Student: The target is a SpoVT-AbrB domain-containing protein from Vulcanisaeta: MGGRGAPIMVTGLPYRAKVYISNQVLVPASLVKALGIENAEYADVILRHGGTTIELRRVRLLGNRLAASRRFTIPREVREAYGIKPGDEVEIINIEPLNPQPQNAPSNTWDGQ

The starting binder is a nanobody, numbered sequentially along its chain: QVQLQESGGGLVQAGGSLRLSCAASGILSDDYYMAWYRQTPGKQRERIAIIFRSGSLVYVDSVKGRFTISRDDAKNTMYLQMNSLIPEDTAVYYCNLNQNVNGKREQFWGRGTQVTVSS

Modelled complex:
């Protein structure tokens, strides 16, 4: 259960977020609702970090059915190339939900792109 | 051995466009990404855009919205579409490939292609 209550004042983008020890970024419940992404399994995400714009393709929006917030992992390839680590701040510029992919949809083992 | 060959540089008026290409061969690993760098005289080489195998992209602020990096996987060729060029974009542009082979990161570089933007 993440993000509950604390970011209730977050109503839109851009949103400044911390990178957690798990290399994940929290999308607070209020933002999930404001963006209408409760049912999205994957998204394209645009971040800003350190004078760069990072366009992540098809990251998994993680959460359980009991949680109103969502999380996504910053992919290892991006973290290693730019030195993004837990405790850093990133700015979420956009979250664009994707349609479900049919036969080629990644499994749960794919969320670290 | 990885080999990178750039093309598409030249002289262009401010506000104009150029497209750079980088053909890659000899890649040994599936764990790699490609990038464009540029260098002006007296300054350090700057990484301006990255394209990852996943399709994720990175741009520095100075080129975001004007430059577009892309890749043709069938031809192992990376592109940089440069629009709305300004004199400050004048530089030698380098293709770069970063691959991980057996836990070791290796970088490879093209010879560079000159882009000159006149005012």
């Amino acid at each position: 259960m993440g993000g509950r209550g604390a970011p209730i004042m977050v109503t839109g983008l851009p949103y400044r977020a911390k990178v957690y020890i798990s290399n994940q970024v929290l999308v607070p419940a209020s933002l999930v609702k404001a963006l209408g992404i409760e049912n999205a399994e994957y998204a394209d995400v645009i971040l800003r970090h350190g004078g760069t714009t990072i366009e992540l393709r098809r990251v998994r929006l993680l959460g359980n059915r009991l949680a109103a917030s969502r999380r996504f992992t910053i992919p290892r390839e991006v973290r290693e190339a730019y030195g993004i680590k837990p405790g850093d701040e990133v700015e979420i510029i956009n979250i664009e939900p994707l349609n479900p992919q049919p036969q080629n949809a990644p499994s749960n083992t794919w969320d670290g792109q | 051995q990885v080999q990178l060959q750039e093309s598409g540089g030249g002289l262009v008026q401010a506000g104009g466009s150029l497209r750079l290409s980088c053909a890659a061969s000899g890649i040994l690993s599936d764990d790699y990404y490609m990038a464009w760098y540029r260098q002006t005289p007296g300054k350090q080489r700057e990484r301006i855009a990255i394209i990852f195998r996943s399709g994720s992209l990175v741009y520095v602020d100075s080129v975001k919205g004007r430059f577009t990096i892309s890749r043709d996987d069938a031809k192992n060729t990376m592109y940089l579409q440069m629009n709305s060029l300004i004199p400050e974009d004048t530089a030698v542009y380098y293709c770069n490939l970063n691959q991980n082979v057996n836990g070791k990161r290796e970088q490879f570089w093209g010879r560079g292609t000159q882009v000159t933007v006149s005012s």

Tutor: All structures and outcomes here are computed predictions rather than measurements, so real binding may differ.

Student: The first mutant has S56G and R105D. Ser56 in the binder's CDR2 hydrogen-bonds to the backbone of target Arg57, and Arg105 in CDR3 forms a salt bridge with target Glu80. Do these edits compromise predicted binding relative to the start?

Tutor: Yes, severely. No reliable pose emerges. Aspartate may repel target Glu80, while glycine gives up the serine's hydroxyl, but their effects cannot be separated.

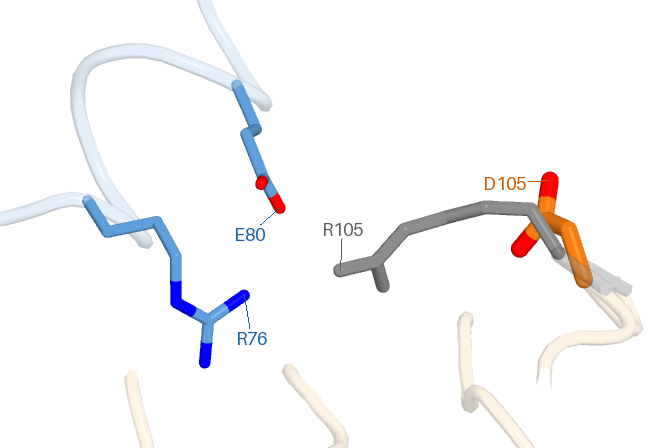
R105D is overlaid on the earlier pose near target Arg76 and Glu80, with the old side chain gray, the new one orange and target residues blue. Only one of the repeated predictions is pictured each time, with dashes for its possible hydrogen bonds; the discussion ignores those that don't recur across predictions.

Student: Binder Phe52 rests against Glu77, Val78 and Ala81 on a target helix, and binder Tyr59 shares a backbone hydrogen bond with target Thr53. Could F52L with Y59S cost some predicted grip?

Tutor: Yes, the modelled grip loosens greatly, and the binder's placement becomes uncertain. Leucine may cover the helix less well than a flat ring, though the serine could also contribute.

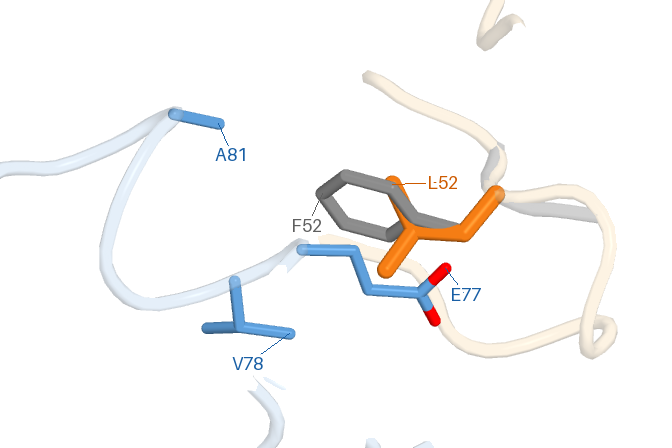
F52L is overlaid on the earlier pose beside target Glu77, Val78 and Ala81.

Student: S56D changes the serine bonded to target Arg57, and V58Q changes a CDR2 valine touching target Thr52, Ile54 and Tyr82. Do they compromise recognition?

Tutor: Yes, predicted recognition is far worse, with no convincing pose. Polar glutamine probably suits that largely hydrophobic patch poorly, and aspartate cannot donate a hydrogen bond as serine can.

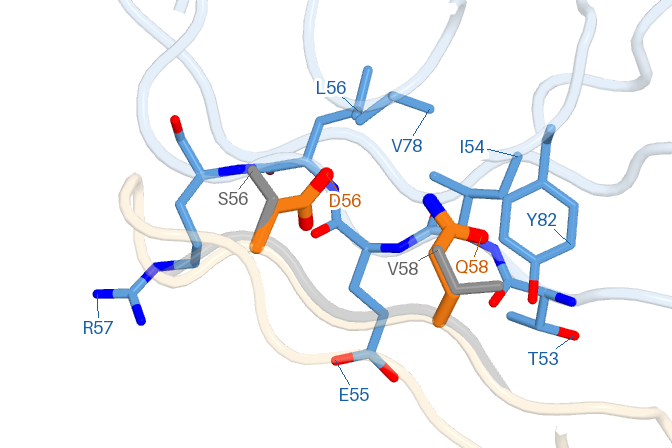
V58Q and S56D are overlaid on the earlier pose near target Ile54, Arg57 and Tyr82.

Student: Tyr33 in CDR1 leans on target Ala81, and binder Arg105 pairs with target Glu80. Do Y33M and R105Y compromise expected binding relative to the running best?

Tutor: Yes, by a wide margin. The new contacts are uncertain, but losing the ring, the charge pair or both could be responsible.

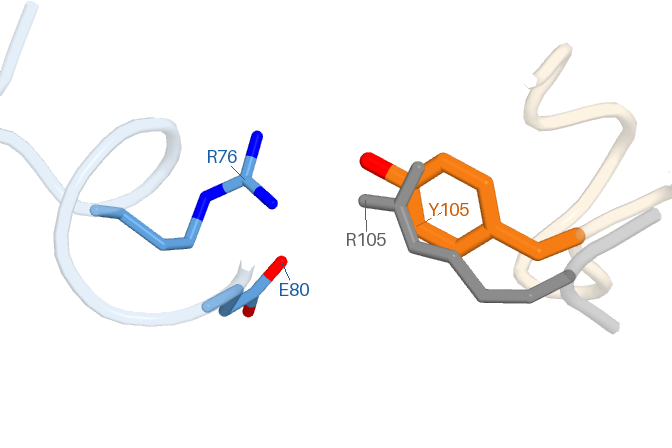
R105Y is overlaid on the earlier pose beside target Arg76 and Glu80.

Student: In CDR2, Ser54 hydrogen-bonds to target Glu77, while Leu57 lies against target Glu55 and bonds to its backbone. Could S54P with L57E loosen the modelled grip?

Tutor: Yes, sharply, leaving no dependable pose. Proline removes a hydroxyl and may distort the loop, and the new glutamate may repel target Glu55.

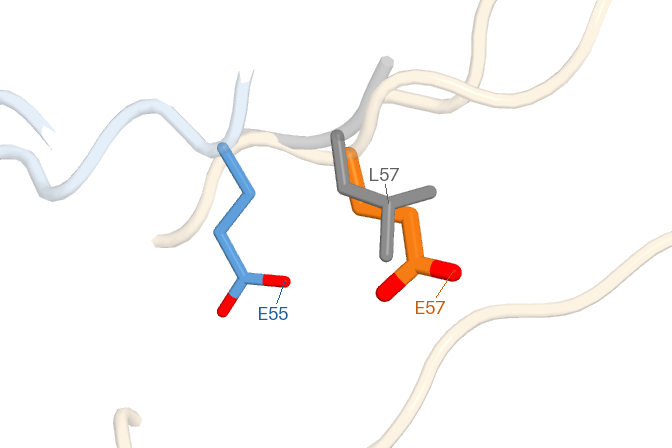
L57E is overlaid on the earlier pose next to target Glu55.

Student: S56D again replaces the serine bonded to target Arg57, now with N100L in CDR3, where Asn100 has no consistent partner. Does recognition suffer?

Tutor: Yes, it is predicted to suffer badly. The binder sits differently, with its Asp56 forming a salt bridge to target Arg48 and its Leu100 touching target Thr11 and Leu35. New contacts elsewhere apparently fail to make up for the original arrangement.

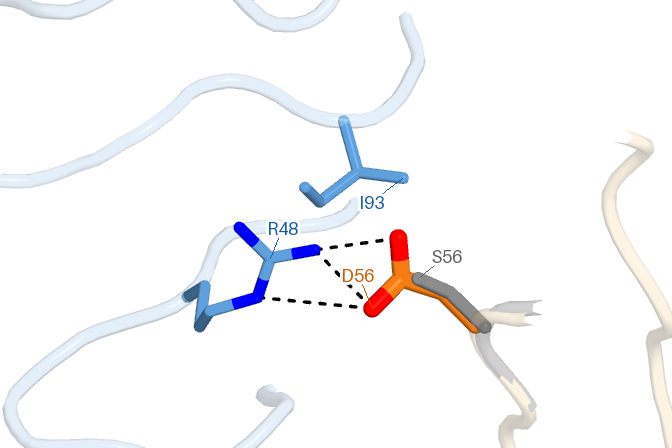
S56D appears near target Arg48 and Ile93, with the old binder overlaid on the new pose.

Student: V58A shortens the valine touching target Thr52, Ile54 and Tyr82, and N100K puts a charge in place of the unpartnered asparagine. Do they compromise predicted binding?

Tutor: No, it's an improvement, and this mutant becomes the running best. Binder Ala58 still touches target Ile54 and Tyr82, though no longer Thr52, and binder Lys100 forms a salt bridge with target Glu80. The smaller side chain may ease a tight fit, or the charge pair may supply the gain.

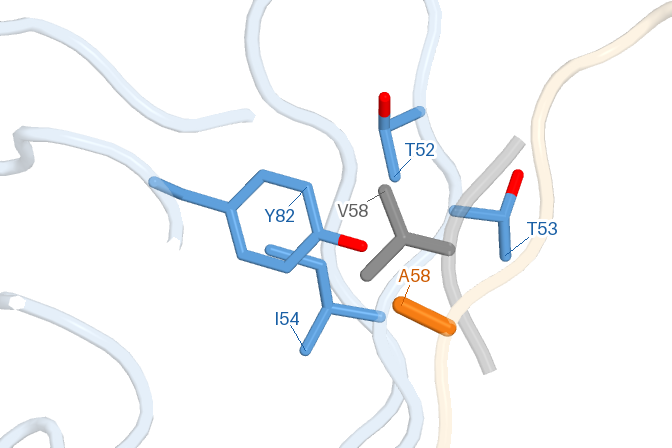
V58A is shown with target Thr52, Thr53, Ile54 and Tyr82.

Student: Binder Tyr33 contacts target Ala81, and Gly55 in CDR2 only grazes target Arg57. Could Y33I with G55D cost some expected grip?

Tutor: Yes, the computed grip loosens. Binder Ile33 merely brushes target Glu77, and binder Asp55 hardly engages target Arg57 despite their opposite charges. Binder Lys100 also loses its salt bridge, suggesting that the effects spread to CDR3.

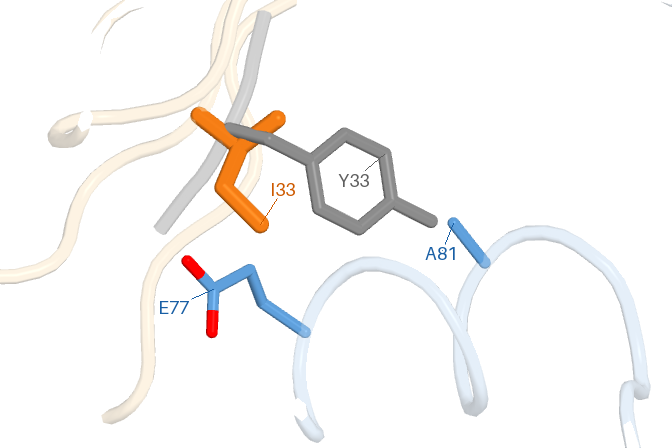
Y33I is shown with target Glu77 and Ala81.

Student: F52N replaces the ring on the target helix, and Y59Q replaces the tyrosine whose backbone pairs with target Thr53. Do they compromise recognition?

Tutor: Yes, predicted recognition falls steeply, and no pose is trustworthy. Small, polar asparagine is probably a poor cover for target Val78 and Ala81, although the glutamine may share the blame.

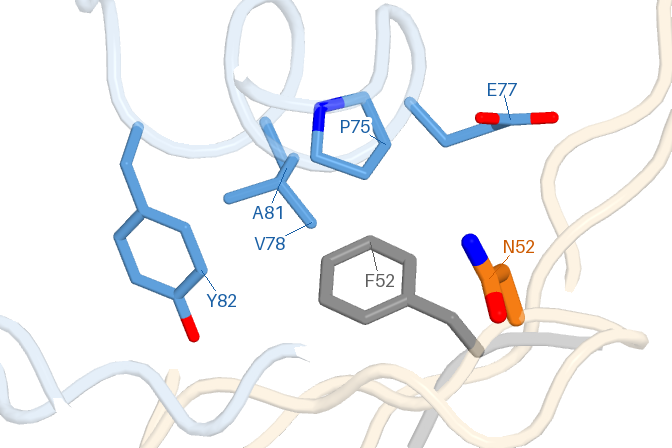
F52N is shown near target Glu77, Val78 and Ala81.

Student: Binder Ser56 and Tyr59 bond to the target backbone at Arg57 and Thr53, respectively. Do S56I and Y59R compromise modelled binding relative to the running best?

Tutor: No, predicted binding improves, and both edits are carried forward. Binder Ile56 nestles among target Leu56, Arg57, Pro75 and Val78, between strand and helix. Binder Arg59 keeps the backbone bond and takes over the salt bridge to target Glu55 from binder Lys64, while binder Asp61 gains a hydrogen bond to target Thr53. Both hydrophobic burial and the rearranged polar contacts plausibly help.

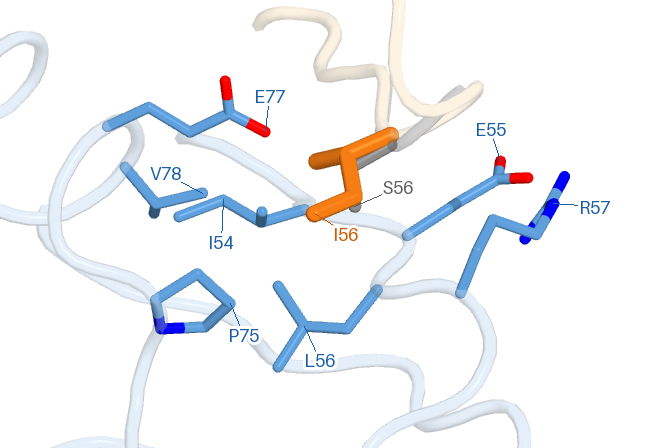
S56I is shown among target Leu56, Arg57, Pro75 and Val78.

Student: Ile50 in CDR2 presses on target Tyr82, and binder Arg105 now only skims target Glu80. Could I50D with R105T cost some predicted grip?

Tutor: Yes, the modelled grip weakens. Binder Asp50 still touches target Tyr82 and adds a hydrogen bond to it, while binder Thr105 makes no lasting contact. Partly burying a charge may cost more than that bond repays.

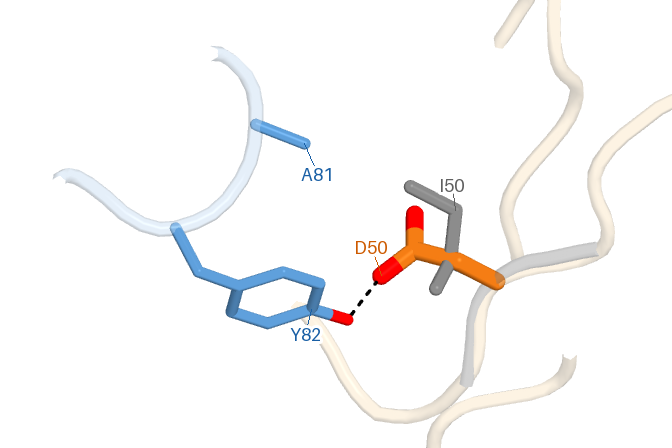
I50D is shown with target Ala81 and Tyr82.

Student: Binder Ala58 sits on target Ile54 and Tyr82, and binder Arg59 engages target Thr53 and Glu55. Do A58V and R59G compromise recognition?

Tutor: Yes, the prediction is far worse and gives no clear placement. Valine is accommodated in the starting design, so suspicion falls more on glycine, which removes the salt bridge and may make the paired backbone too flexible.

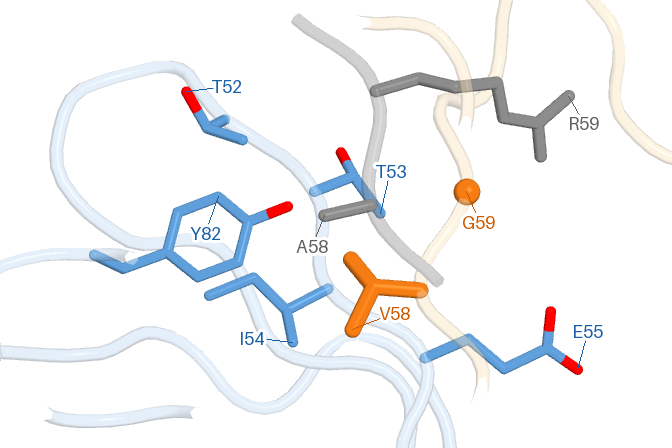
A58V and R59G are shown near target Thr53, Ile54, Glu55 and Tyr82.

Student: F52H changes the ring against the target helix, and A58L enlarges the alanine facing target Ile54 and Tyr82. Is expected binding compromised?

Tutor: Yes, heavily, and the pose is unresolved. Histidine may be too polar for the helix surface, and leucine may crowd a spot where alanine fits.

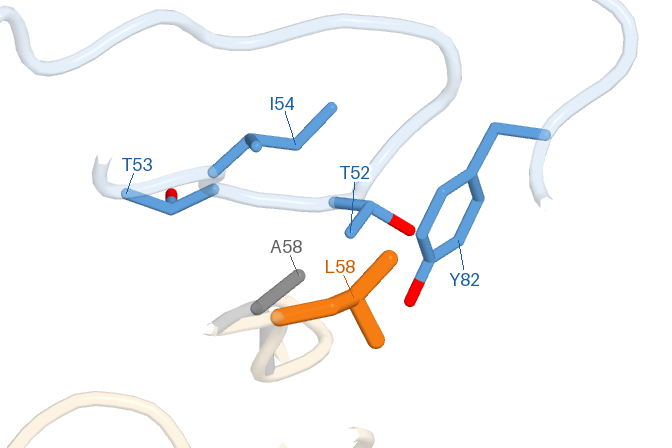
A58L is overlaid on the earlier pose beside target Thr52, Thr53, Ile54 and Tyr82.

Student: Binder Tyr33 and Phe52 both touch target Ala81, with the phenylalanine also covering target Glu77 and Val78. Could Y33I with F52Y loosen the computed grip?

Tutor: Yes, greatly, with no credible pose left. Even an added hydroxyl may be unwelcome at binder position 52, but Y33I also appears in an earlier losing mutant, so the cause stays open.

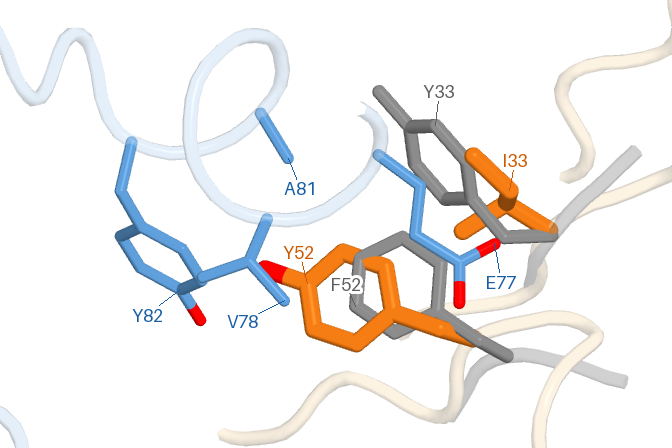
F52Y and Y33I are overlaid on the earlier pose near target Glu77, Val78, Ala81 and Tyr82.

Student: Binder Ile56 lies between the target's strand and helix, and binder Ala58 meets target Ile54 and Tyr82. Do I56D and A58L compromise recognition?

Tutor: Yes, modelled recognition is much poorer, and the contacts cannot be assigned. Aspartate would put a charge in a mostly hydrophobic hollow, and leucine may again be too bulky.

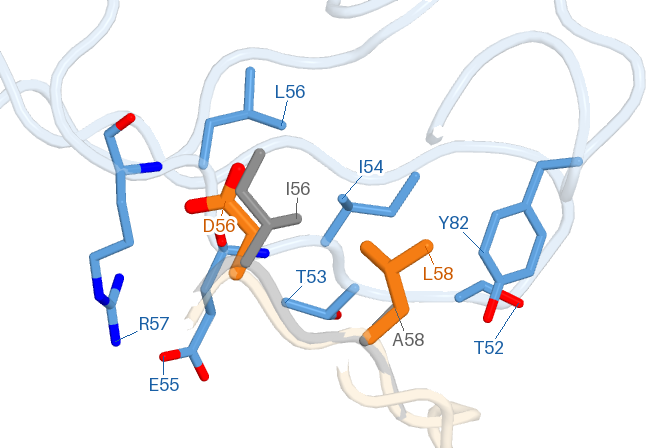
I56D and A58L are overlaid on the earlier pose near target Ile54, Leu56, Arg57 and Tyr82.

Student: Binder Gly55 just reaches target Arg57, and binder Arg59 bonds with target Thr53 and Glu55. Do G55S and R59S compromise predicted binding relative to the running best?

Tutor: Yes, severely. Binder Ser55 gains a backbone bond to target Arg57, binder Ser59 keeps the one to target Thr53, and the salt bridge with target Glu55 passes back to binder Lys64. However, packing is lost between binder Arg47 and target Tyr82, and between binder Ile56 and target Arg57. That may matter, but the contacts don't fully explain so large a drop.

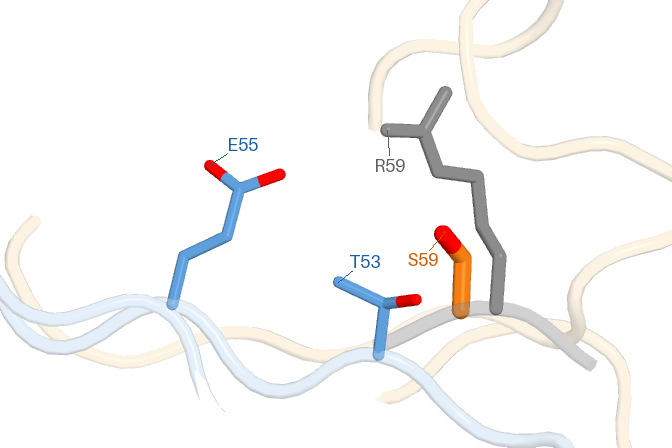
R59S is shown with target Thr53 and Glu55.

Student: S54A removes the hydroxyl bonded to target Glu77, and I56L reshapes the side chain touching target Leu56, Arg57, Pro75 and Val78. Could they cost some expected grip?

Tutor: Yes, a great deal, and no firm pose is predicted. The hydrogen bond may be important, or the hollow may prefer isoleucine's branching to leucine's.

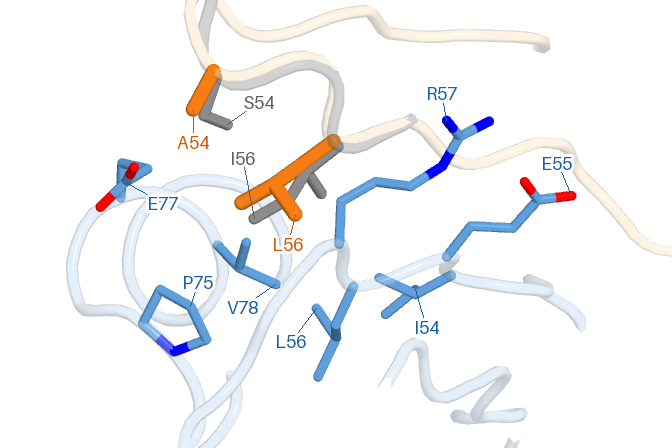
I56L and S54A are shown near target Leu56, Arg57, Pro75, Glu77 and Val78.

Student: Y33I and F52R replace the two binder rings that meet the target helix around Ala81. Do they compromise recognition?

Tutor: Yes, predicted recognition drops sharply, with the binder's position in doubt. Arginine could in principle pair with target Glu77, but it probably cannot reproduce phenylalanine's nonpolar packing, and losing the tyrosine may add to the cost.

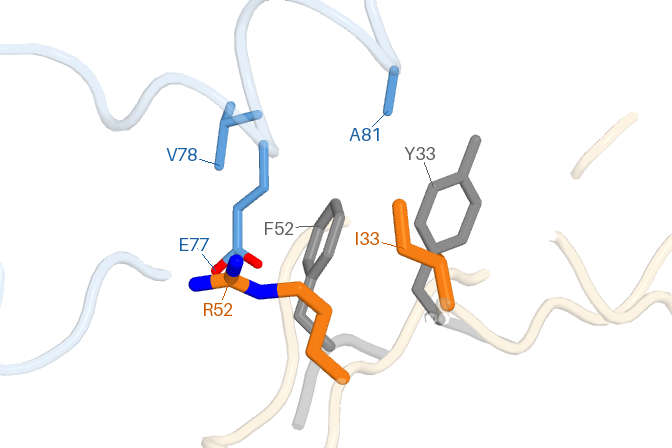
F52R and Y33I are overlaid on the earlier pose beside target Glu77, Val78 and Ala81.

Student: Which design is best overall?

Tutor: The one carrying S56I, V58A, Y59R and N100K, which is predicted to be far better than the start and has a confidently modelled interface: QVQLQESGGGLVQAGGSLRLSCAASGILSDDYYMAWYRQTPGKQRERIAIIFRSGILARVDSVKGRFTISRDDAKNTMYLQMNSLIPEDTAVYYCNLNQKVNGKREQFWGRGTQVTVSS

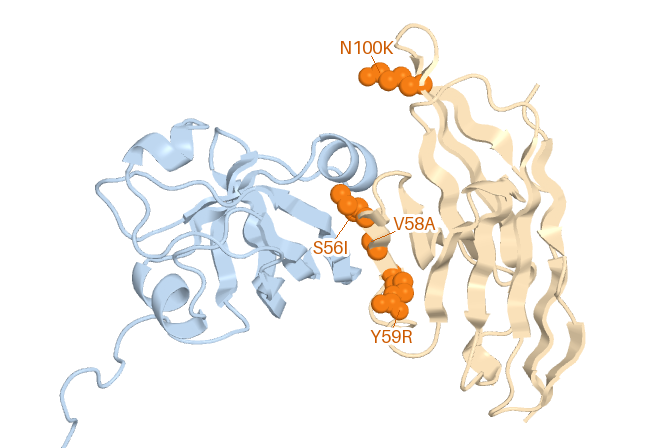
The whole final complex shows the target in pale blue and the binder in pale orange, with side chains that differ from the start as orange spheres.

Student: What does this target want from a binder?

Tutor: The predictions favor a CDR2 that pairs with the target's strand while covering the neighboring helix. Binder Leu57, Arg59 and framework Asp61 make backbone bonds to target Glu55, Thr53 and Gly51, respectively. The positive side chain at 59 also pairs with target Glu55, and the negative one at 61 with target Arg48.

For packing, they favor binder phenylalanine at 52, isoleucine at 50 and 56, and a small alanine at 58. Around these, binder Ser54 offers a hydroxyl to target Glu77, while binder Tyr33 and framework Arg47 engage target Ala81. The value of binder Lys100 is less certain, since in the final model it lies near the like-charged target Arg76 without its earlier salt bridge.

The predictions discourage replacing binder Phe52 or Tyr33, removing the hydroxyl at 54, placing acidic residues at 50, 56 or 57, putting leucine or glutamine at 58, and shrinking 59 to serine or glycine. Every mutant carries two edits, so each preference for a single position remains an inference.